User: This site on the dynein light chain of Eutreptiella gymnastica is mostly a helix and a neighboring loop, where acidic and basic side chains lie among small nonpolar patches. How does a nanobody make up for the water it displaces from such a polar surface?

Target: MASAVDKKEKEGENVTVTDRKATVIKSEMSEEMTANATRWCNQALDKCKEGTPNQEREIAKHVKEQFDKQYGATWHCGFGSNFGAHVTYEEGRFLLFNVGQYNLILWKHM

Starting nanobody: DVQLQESGGGLVQAGGSLRLSCAASGSSLDFYYVGWWRQAPGKEREFVARILLGNSTKLADSVKGRFTISIDSAENTLALQMNRLKPEDTAVYYCFAVLGGKYWGQGTQVTVSS

A model of the two together, with the target as the first chain:
């Protein structure tokens, strides 16, 4: 049944992550970190769909938390469609990329 | 959920060619980090080639000019075309991806005889 089941994860239509293309605007971090940021951003976009309260902040939170867990604290993340940002960051610990109509900025400082 | 399966290895004479494939399920290869690493007997696993975000390609110096890496997006497969093979290319070749963690295939043996 389908009901809800809701969300059938069958046929692959409800795979756990929808892959979306990221385009790097500026990166000063490793290729593995860049790939992981893309994946975790896509995970967060799946969890925080249209209508989710504070969607953009929750996406930023997810990516930051995954980076803290994998690479140690303290990471910072911004996510949204239209913003300016200027940040101080540790050498090799900065990423800015685009995914759809959103940009993600991610950096480590202290 | 993400699984990588290599194929295409085998025995080939020096100077010959092989094409390795890596089929992926659970994620599209074009969007992340995907590549090939190899391990010869008694040695550490070493980098061979990778594609980052579907458009940035890097090859190890030891294989530049001989190997080509590519993704077939429609088939969701990663390929490694290996030409002018040498005995020192003998190794188990592993498909490798980074997409929220590290994922390795089980490996495919390539043996290049003199």
């Amino acid at each position: 049944m389908a009901s809800a089941v809701d969300k059938k994860e069958k046929e692959g239509e409800n795979v756990t992550v929808t892959d979306r293309k990221a385009t790097v605007i500026k990166s000063e971090m490793s290729e593995e970190m860049t790939a992981n940021a893309t994946r975790w951003c896509n995970q967060a976009l799946d969890k925080c769909k249209e209508g989710t309260p504070n969607q953009e902040r929750e996406i930023a939170k997810h990516v930051k938390e995954q980076f803290d867990k994998q690479y140690g604290a303290t990471w910072h993340c911004g996510f949204g469609s239209n913003f300016g940002a200027h940040v101080t960051y540790e050498e090799g610990r900065f990423l800015l990329f685009n995914v759809g109509q959103y940009n993600l900025i991610l950096w480590k400082h202290m | 959920d993400v699984q990588l399966q290599e194929s295409g290895g085998g025995l080939v004479q020096a100077g010959g060619s092989l094409r390795l494939s890596c089929a992926a399920s659970g994620s599209s290869l074009d969007f992340y980090y995907v590549g090939w690493w190899r391990q010869a007997p008694g040695k550490e696993r070493e980098f061979v080639a990778r594609i980052l975000l579907g458009n940035s390609t890097k090859l190890a110096d030891s294989v530049k000019g001989r190997f080509t890496i590519s993704i077939d997006s429609a088939e969701n497969t990663l390929a490694l075309q290996m030409n002018r093979l040498k005995p020192e290319d003998t190794a188990v070749y592993y498909c490798f991806a980074v997409l929220g963690g590290k994922y390795w295939g089980q490996g495919t043996q390539v043996t290049v005889s003199s």

Model: In general, it must pair charges, replace hydrogen bonds and fit closely. Here the complex structures and the effects on binding are all computed, not measured. Numbering runs sequentially along each chain, without an antibody scheme.

At the start, the binder's CDR1 meets target D19 and R39, CDR2 meets target K21 and E31, and CDR3 follows the target helix from E32 to R39. Each design is compared with the parent sequence, the best one so far.

User: In CDR2, the backbone of L53 hydrogen-bonds to target K21. Would L53F be predicted to bind better or worse?

Model: Far worse. No reliable complex emerges, perhaps because the rigid ring needs more room than leucine.

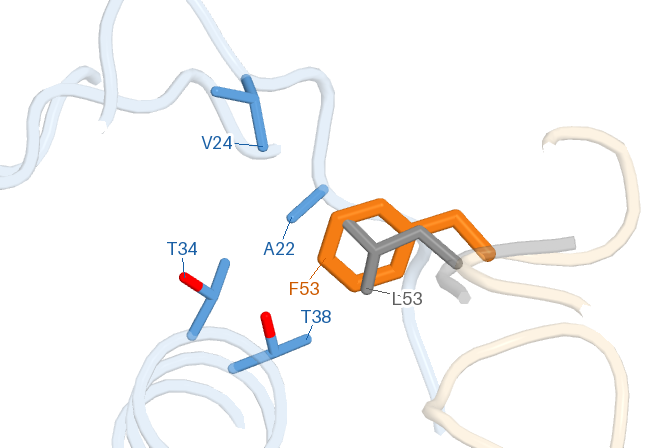
L53F beside target A22, V24, T34 and T38, with the old side chain gray, the new one orange and target residues blue. Throughout, dashed lines are the polar contacts of just the one model drawn; a bond that most other predictions lack is treated as absent in the text.

User: G26 in CDR1 only grazes target R39. Would G26I improve our hit?

Model: No, it is a predicted setback. The binder's placement becomes uncertain, and so faint an original contact does not explain why.

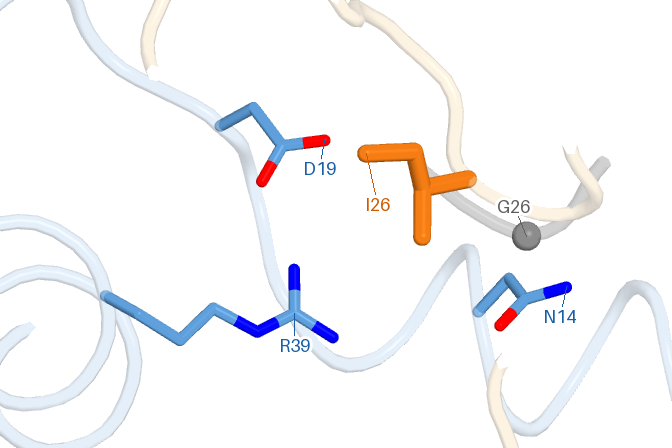
G26I near target N14, D19 and R39.

User: K102 in CDR3 forms a salt bridge with target E32. Is K102R a stronger binder?

Model: Yes, it is predicted to be stronger, and it becomes the parent sequence. Arginine keeps the bridge, although binder S27 loses its hydrogen bond to target D19. The broad guanidinium group may pair with the carboxylate more favorably than lysine's amine does.

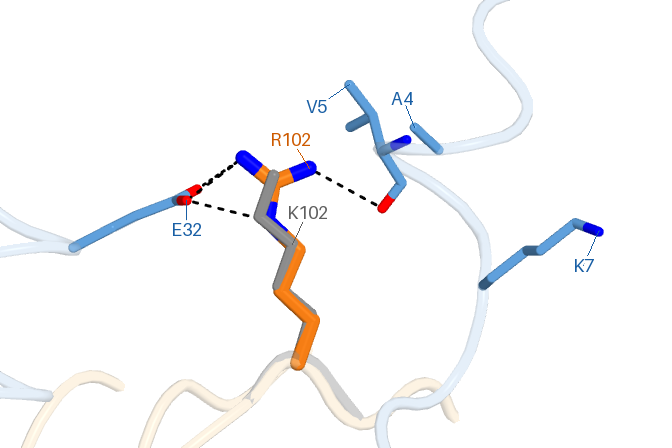
K102R with target A4, V5, K7 and E32.

User: Y32 in CDR1 hydrogen-bonds to target D19 and N42 and lies against D19, T38 and R39. Does Y32F fare better or worse?

Model: Far worse in the prediction, with no dependable binding position. Only the hydroxyl is removed, which suggests that its hydrogen bonds help anchor this loop.

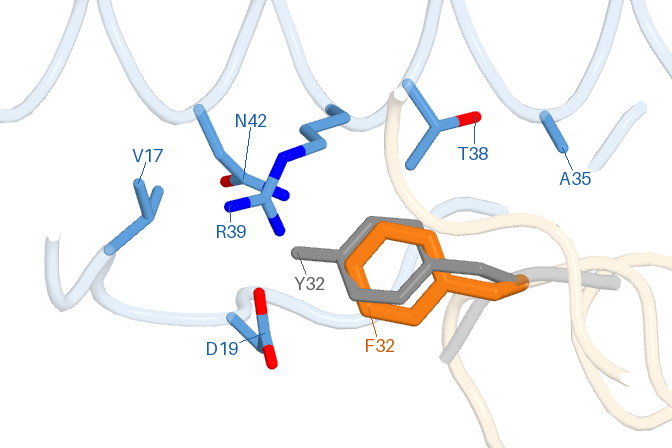
Y32F among target D19, T38, R39 and N42.

User: L52 in CDR2 rests against target E31, while Y103 in CDR3 has no lasting contact. Would L52V with Y103L be an improvement?

Model: No, a large setback is predicted, and the complex is poorly defined. Valine may be too short to reach target E31, but either mutation could be responsible.

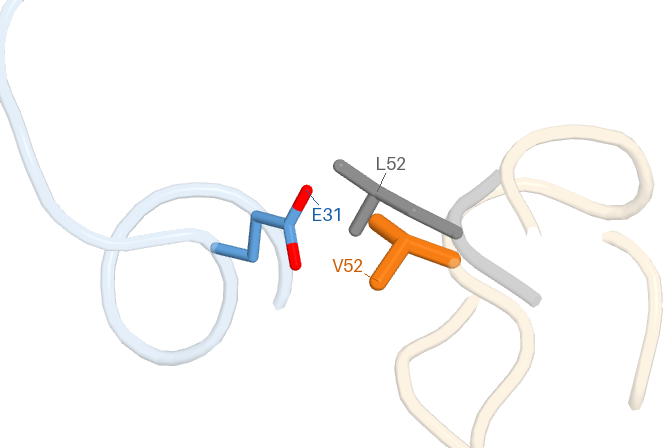
L52V next to target E31.

User: F31 in CDR1 covers D19, R20 and K21 of the target loop. Is F31E stronger?

Model: No, it is expected to be much weaker, and it finds no settled position. Although target R20 and K21 are basic, the new carboxylate may be repelled by D19 or be costly to remove from water.

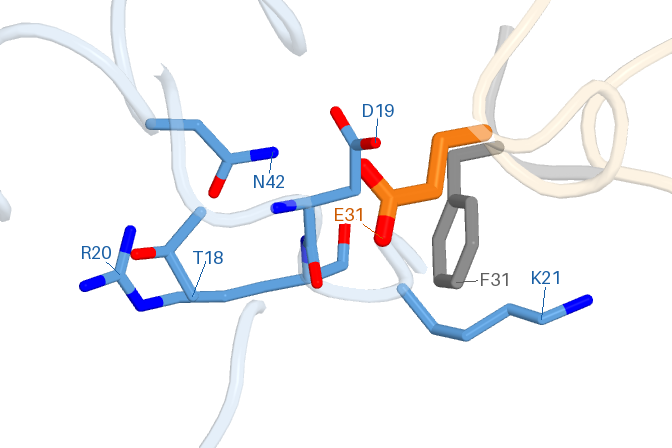
F31E beside target D19, R20 and K21.

User: In CDR3, L99 leans on target R39, and the G100 backbone hydrogen-bonds to target N36. Is L99W with G100R better or worse?

Model: Far worse, as modelled. The binder has no convincing placement. Two enlarged residues plausibly crowd a loop lying close to the helix, though their effects cannot be separated.

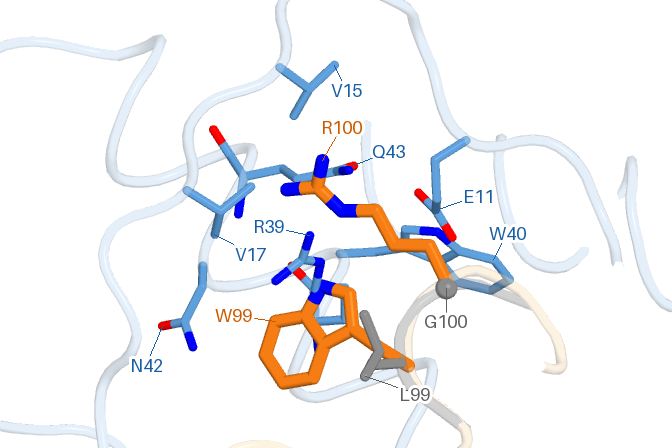
L99W and G100R near target R39, W40, N42 and Q43.

User: Binder R102 pairs with target E32. Would R102E improve on the parent sequence?

Model: No, it is a large predicted setback. No trustworthy complex forms, probably because the salt bridge gives way to repulsion between two carboxylates.

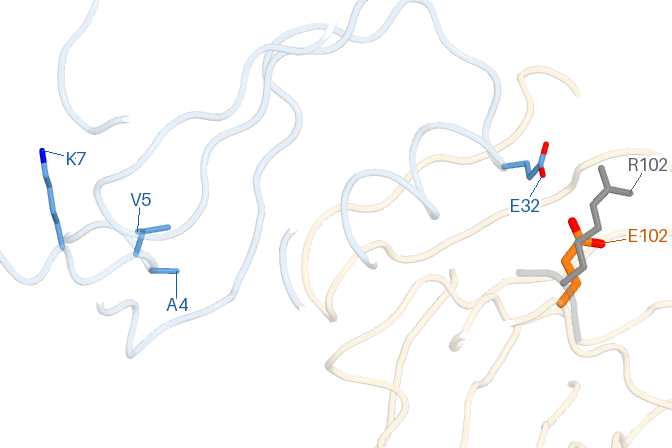
R102E with target K7 and E32.

User: Is R102M, which replaces that same salt-bridging arginine with a long neutral chain, a stronger binder?

Model: No, predicted binding is much weaker, and the binder's position is uncertain. Methionine brings no charge repulsion, so the positive charge itself appears to matter.

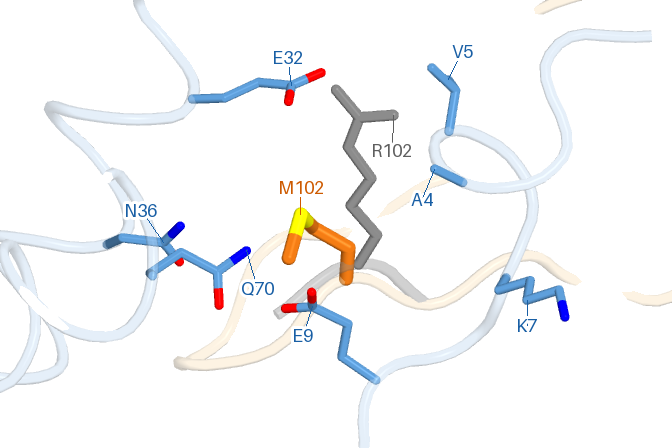
R102M near target K7, E9, E32 and N36.

User: S27 in CDR1 hydrogen-bonds to target R39, and binder R102 bridges to target E32. Would S27Y with R102N bind better or worse?

Model: Far worse, by prediction, with no clear arrangement of the two chains. Losing the charge could suffice, as methionine suggests, but the tyrosine may contribute.

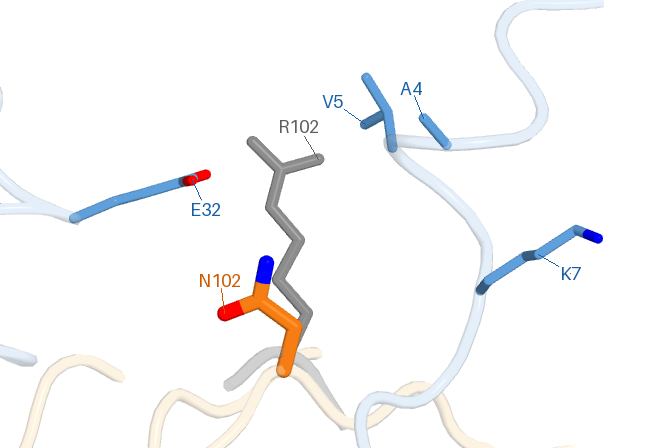
R102N beside target K7 and E32.

User: The backbone of G101 in CDR3 hydrogen-bonds to target N36. Would G101E improve our hit?

Model: No, the computed result is a large setback. The binder cannot be placed reliably. Glycine may permit a close approach or a backbone turn that glutamate cannot manage.

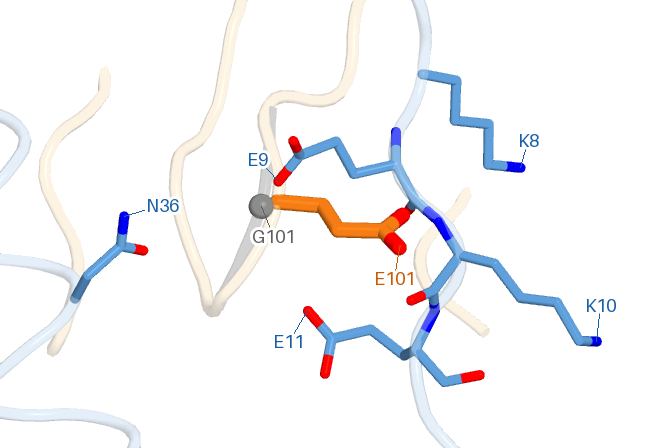
G101E near target E9, K10, E11 and N36.

User: Y33 in CDR1 lies against target E31. Is Y33A stronger than the parent sequence?

Model: No, it is modelled as much weaker, without a well-defined complex. Trimming the ring to a methyl group probably leaves a gap beside the target glutamate.

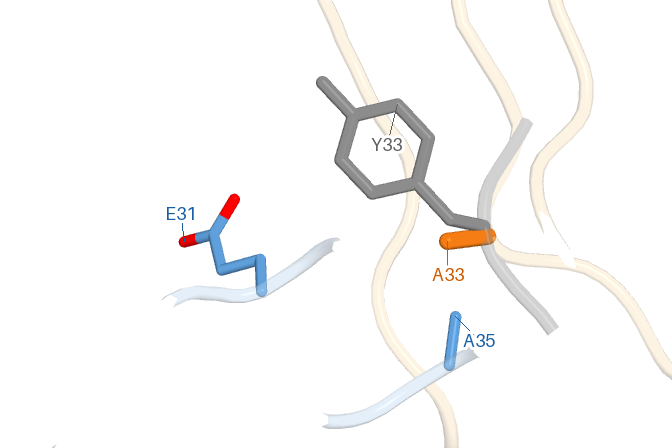
Y33A with target E31 and A35.

User: Binder Y103 makes no consistent contact with the target. Does Y103R come out better or worse?

Model: Neither; predicted binding is about the same, and the parent sequence stays. The arginine also lacks a steady partner, but the binder shifts. Its D30 gains a salt bridge to target R39, its Y32 meets target A35, and its Y33 hydrogen-bonds to target E31. Meanwhile, binder S27 loses its bond to target R39, and target D19 loses the backbone bond from binder S28 and the packing of binder F31. These changes may roughly cancel.

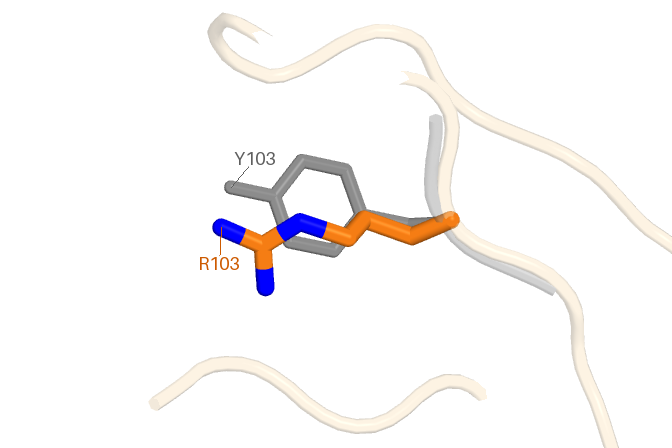
Y103R, with no target residue close enough to draw.

User: Binder L52 rests against target E31. Would L52F be an improvement?

Model: Yes, a predicted improvement, carried forward alongside K102R. The ring touches both E31 and T34 of the target, while binder L53 loses contact with target T38. A broad, wholly nonpolar side chain probably makes a better cover for the carbon atoms exposed on this part of the helix.

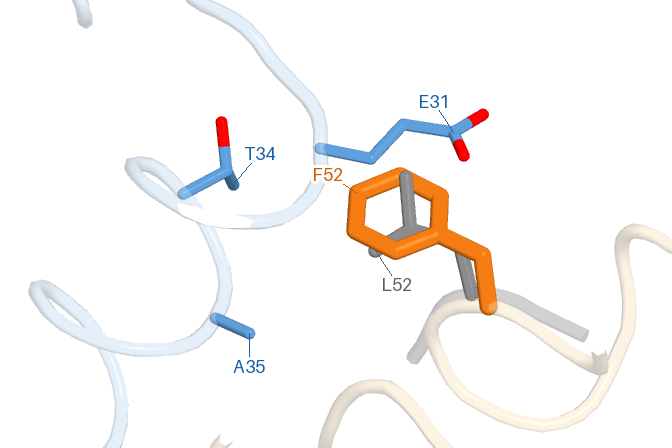
L52F beside target E31, T34 and A35.

User: Binder Y33 sits against target E31, and the backbone of binder G100 hydrogen-bonds to target N36. Is Y33R with G100Y a stronger binder?

Model: No, it is predicted to be much weaker, and no consistent complex appears. Arginine could in principle pair with the glutamate, but it sacrifices the ring, while tyrosine may crowd CDR3 against the helix. Either mutation could account for the loss.

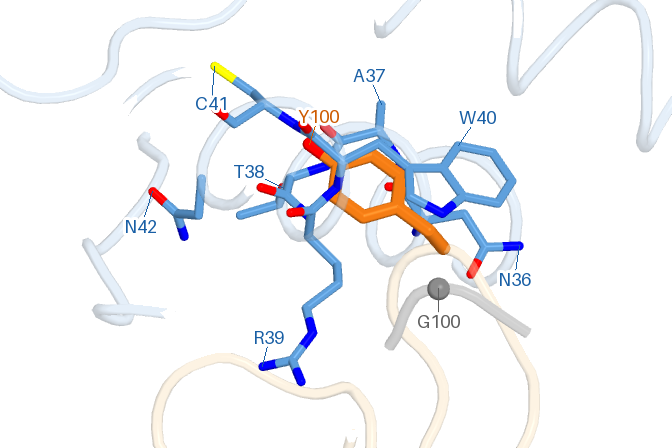
G100Y near target N36, R39 and W40.

User: In this parent sequence, binder S27 hydrogen-bonds to both target D19 and R39. Would S27Y alone bind better or worse?

Model: Worse, according to the prediction. Tyrosine merely brushes those residues, and binder L99 loses its backbone bond to target R39. The longer side chain likely carries its hydroxyl beyond the partners that serine reaches.

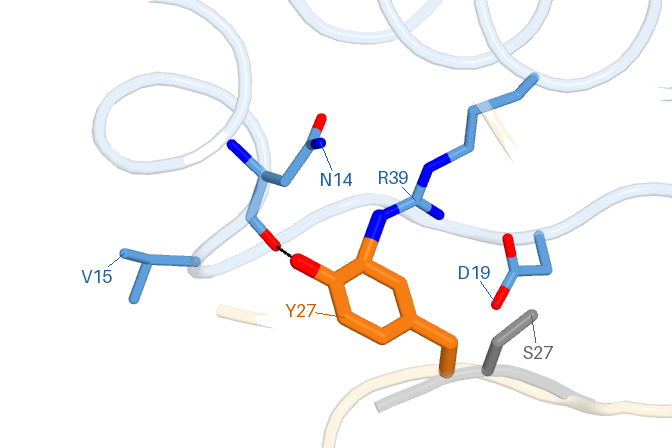
S27Y with target N14, V15, D19 and R39.

User: Binder F52 covers target E31 and T34. Would F52Y improve our hit?

Model: No, it is a large predicted setback. The ring still touches both residues, but binder L53 loses its backbone hydrogen bond to target K21. The added hydroxyl may be shielded from water without gaining a partner, or it may nudge CDR2 aside, though the contacts do not fully explain so large a drop.

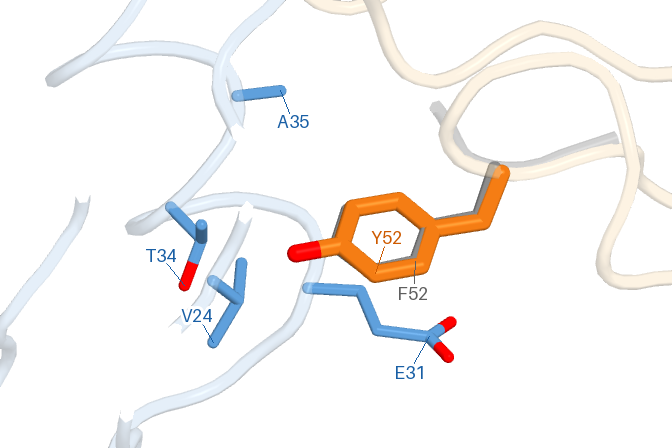
F52Y beside target V24, E31, T34 and A35.

User: Binder Y32 bonds to target D19 and N42 while nestling against D19, A35, T38 and R39, and binder F52 lies on target E31 and T34. Is Y32D with F52Y stronger?

Model: No, it is expected to be much weaker, and the binder's position is left unresolved. F52Y is already damaging alone. Aspartate probably adds to the harm by removing an anchoring ring and placing a negative charge near target D19.

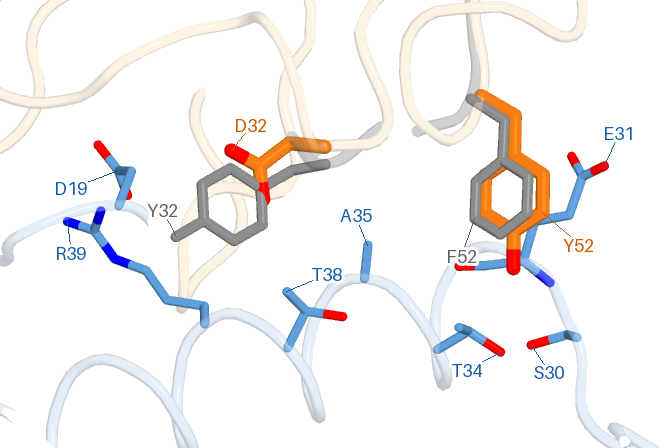
Y32D and F52Y among target D19, E31, T34, A35, T38 and R39.

User: In CDR1, the G26 backbone now hydrogen-bonds to target R39, and F31 lies across target D19, R20 and K21. Would G26D with F31G bind better or worse?

Model: Better, as predicted, and both mutations are kept. Binder D26 retains the backbone bond to target R39, while G31 only skims target K21 and T38. Binder D30 now lies against target K21 and forms a salt bridge with it, and binder L53 loses its backbone bond to that lysine. Removing the ring may free D30 to reach its partner, and D26 may benefit from the arginine's nearby charge, but neither mutation can be credited separately.

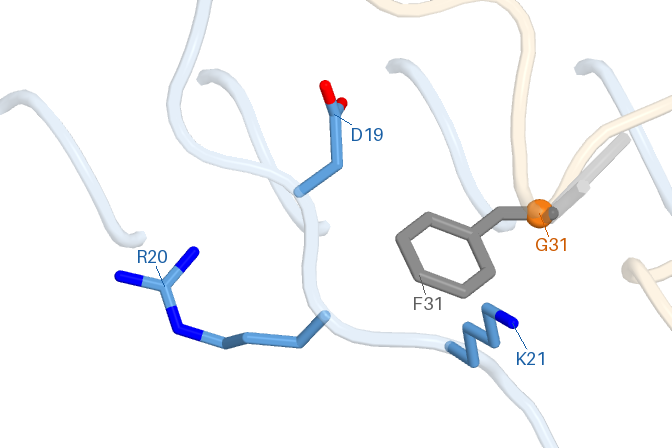
F31G beside target D19, R20 and K21.

User: Which design is best overall?

Model: The one carrying G26D, F31G, L52F and K102R. It is predicted to bind far better than the starting nanobody, and its interface is modelled with confidence.

Final nanobody: DVQLQESGGGLVQAGGSLRLSCAASDSSLDGYYVGWWRQAPGKEREFVARIFLGNSTKLADSVKGRFTISIDSAENTLALQMNRLKPEDTAVYYCFAVLGGRYWGQGTQVTVSS

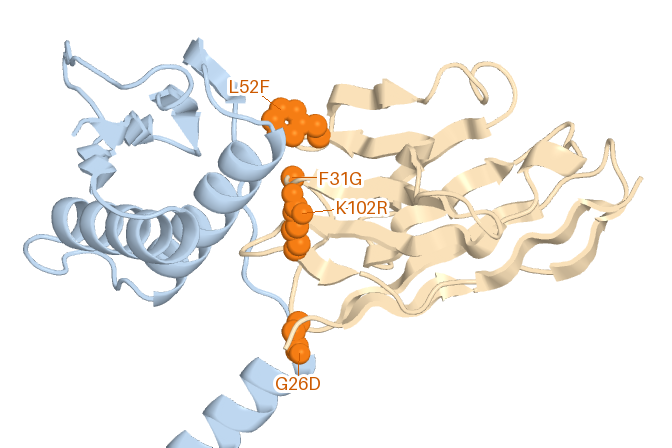
The whole final complex, with the target pale blue, the binder pale orange and the side chains that differ from the start as orange spheres.

User: What does this target want from a binder?

Model: The predictions favor a tyrosine at binder position 32, with its ring on the helix and its hydroxyl reaching target D19 and N42. They favor a positive charge at binder 102, preferably arginine, opposite target E32. Around target E31, the preferred arrangement is the binder's Y33 ring, a phenylalanine at 52 and a salt bridge from R50, although that arginine is never varied. In CDR3, V98 and L99 lie along the helix, and glycines at 100 and 101 offer backbone bonds to target N36. In CDR1, the best design combines aspartate at 26 with glycine at 31, and its D30 pairs with target K21.

The predictions disfavor neutral or acidic residues at binder 102, glutamate at 31 or 101, isoleucine at 26, and rings at 27 or 53. Bulk at 100 also looks unfavorable, though it appears only in paired mutations. Even a single hydroxyl counts, so the advice is to keep it at binder position 32 and leave it off at 52.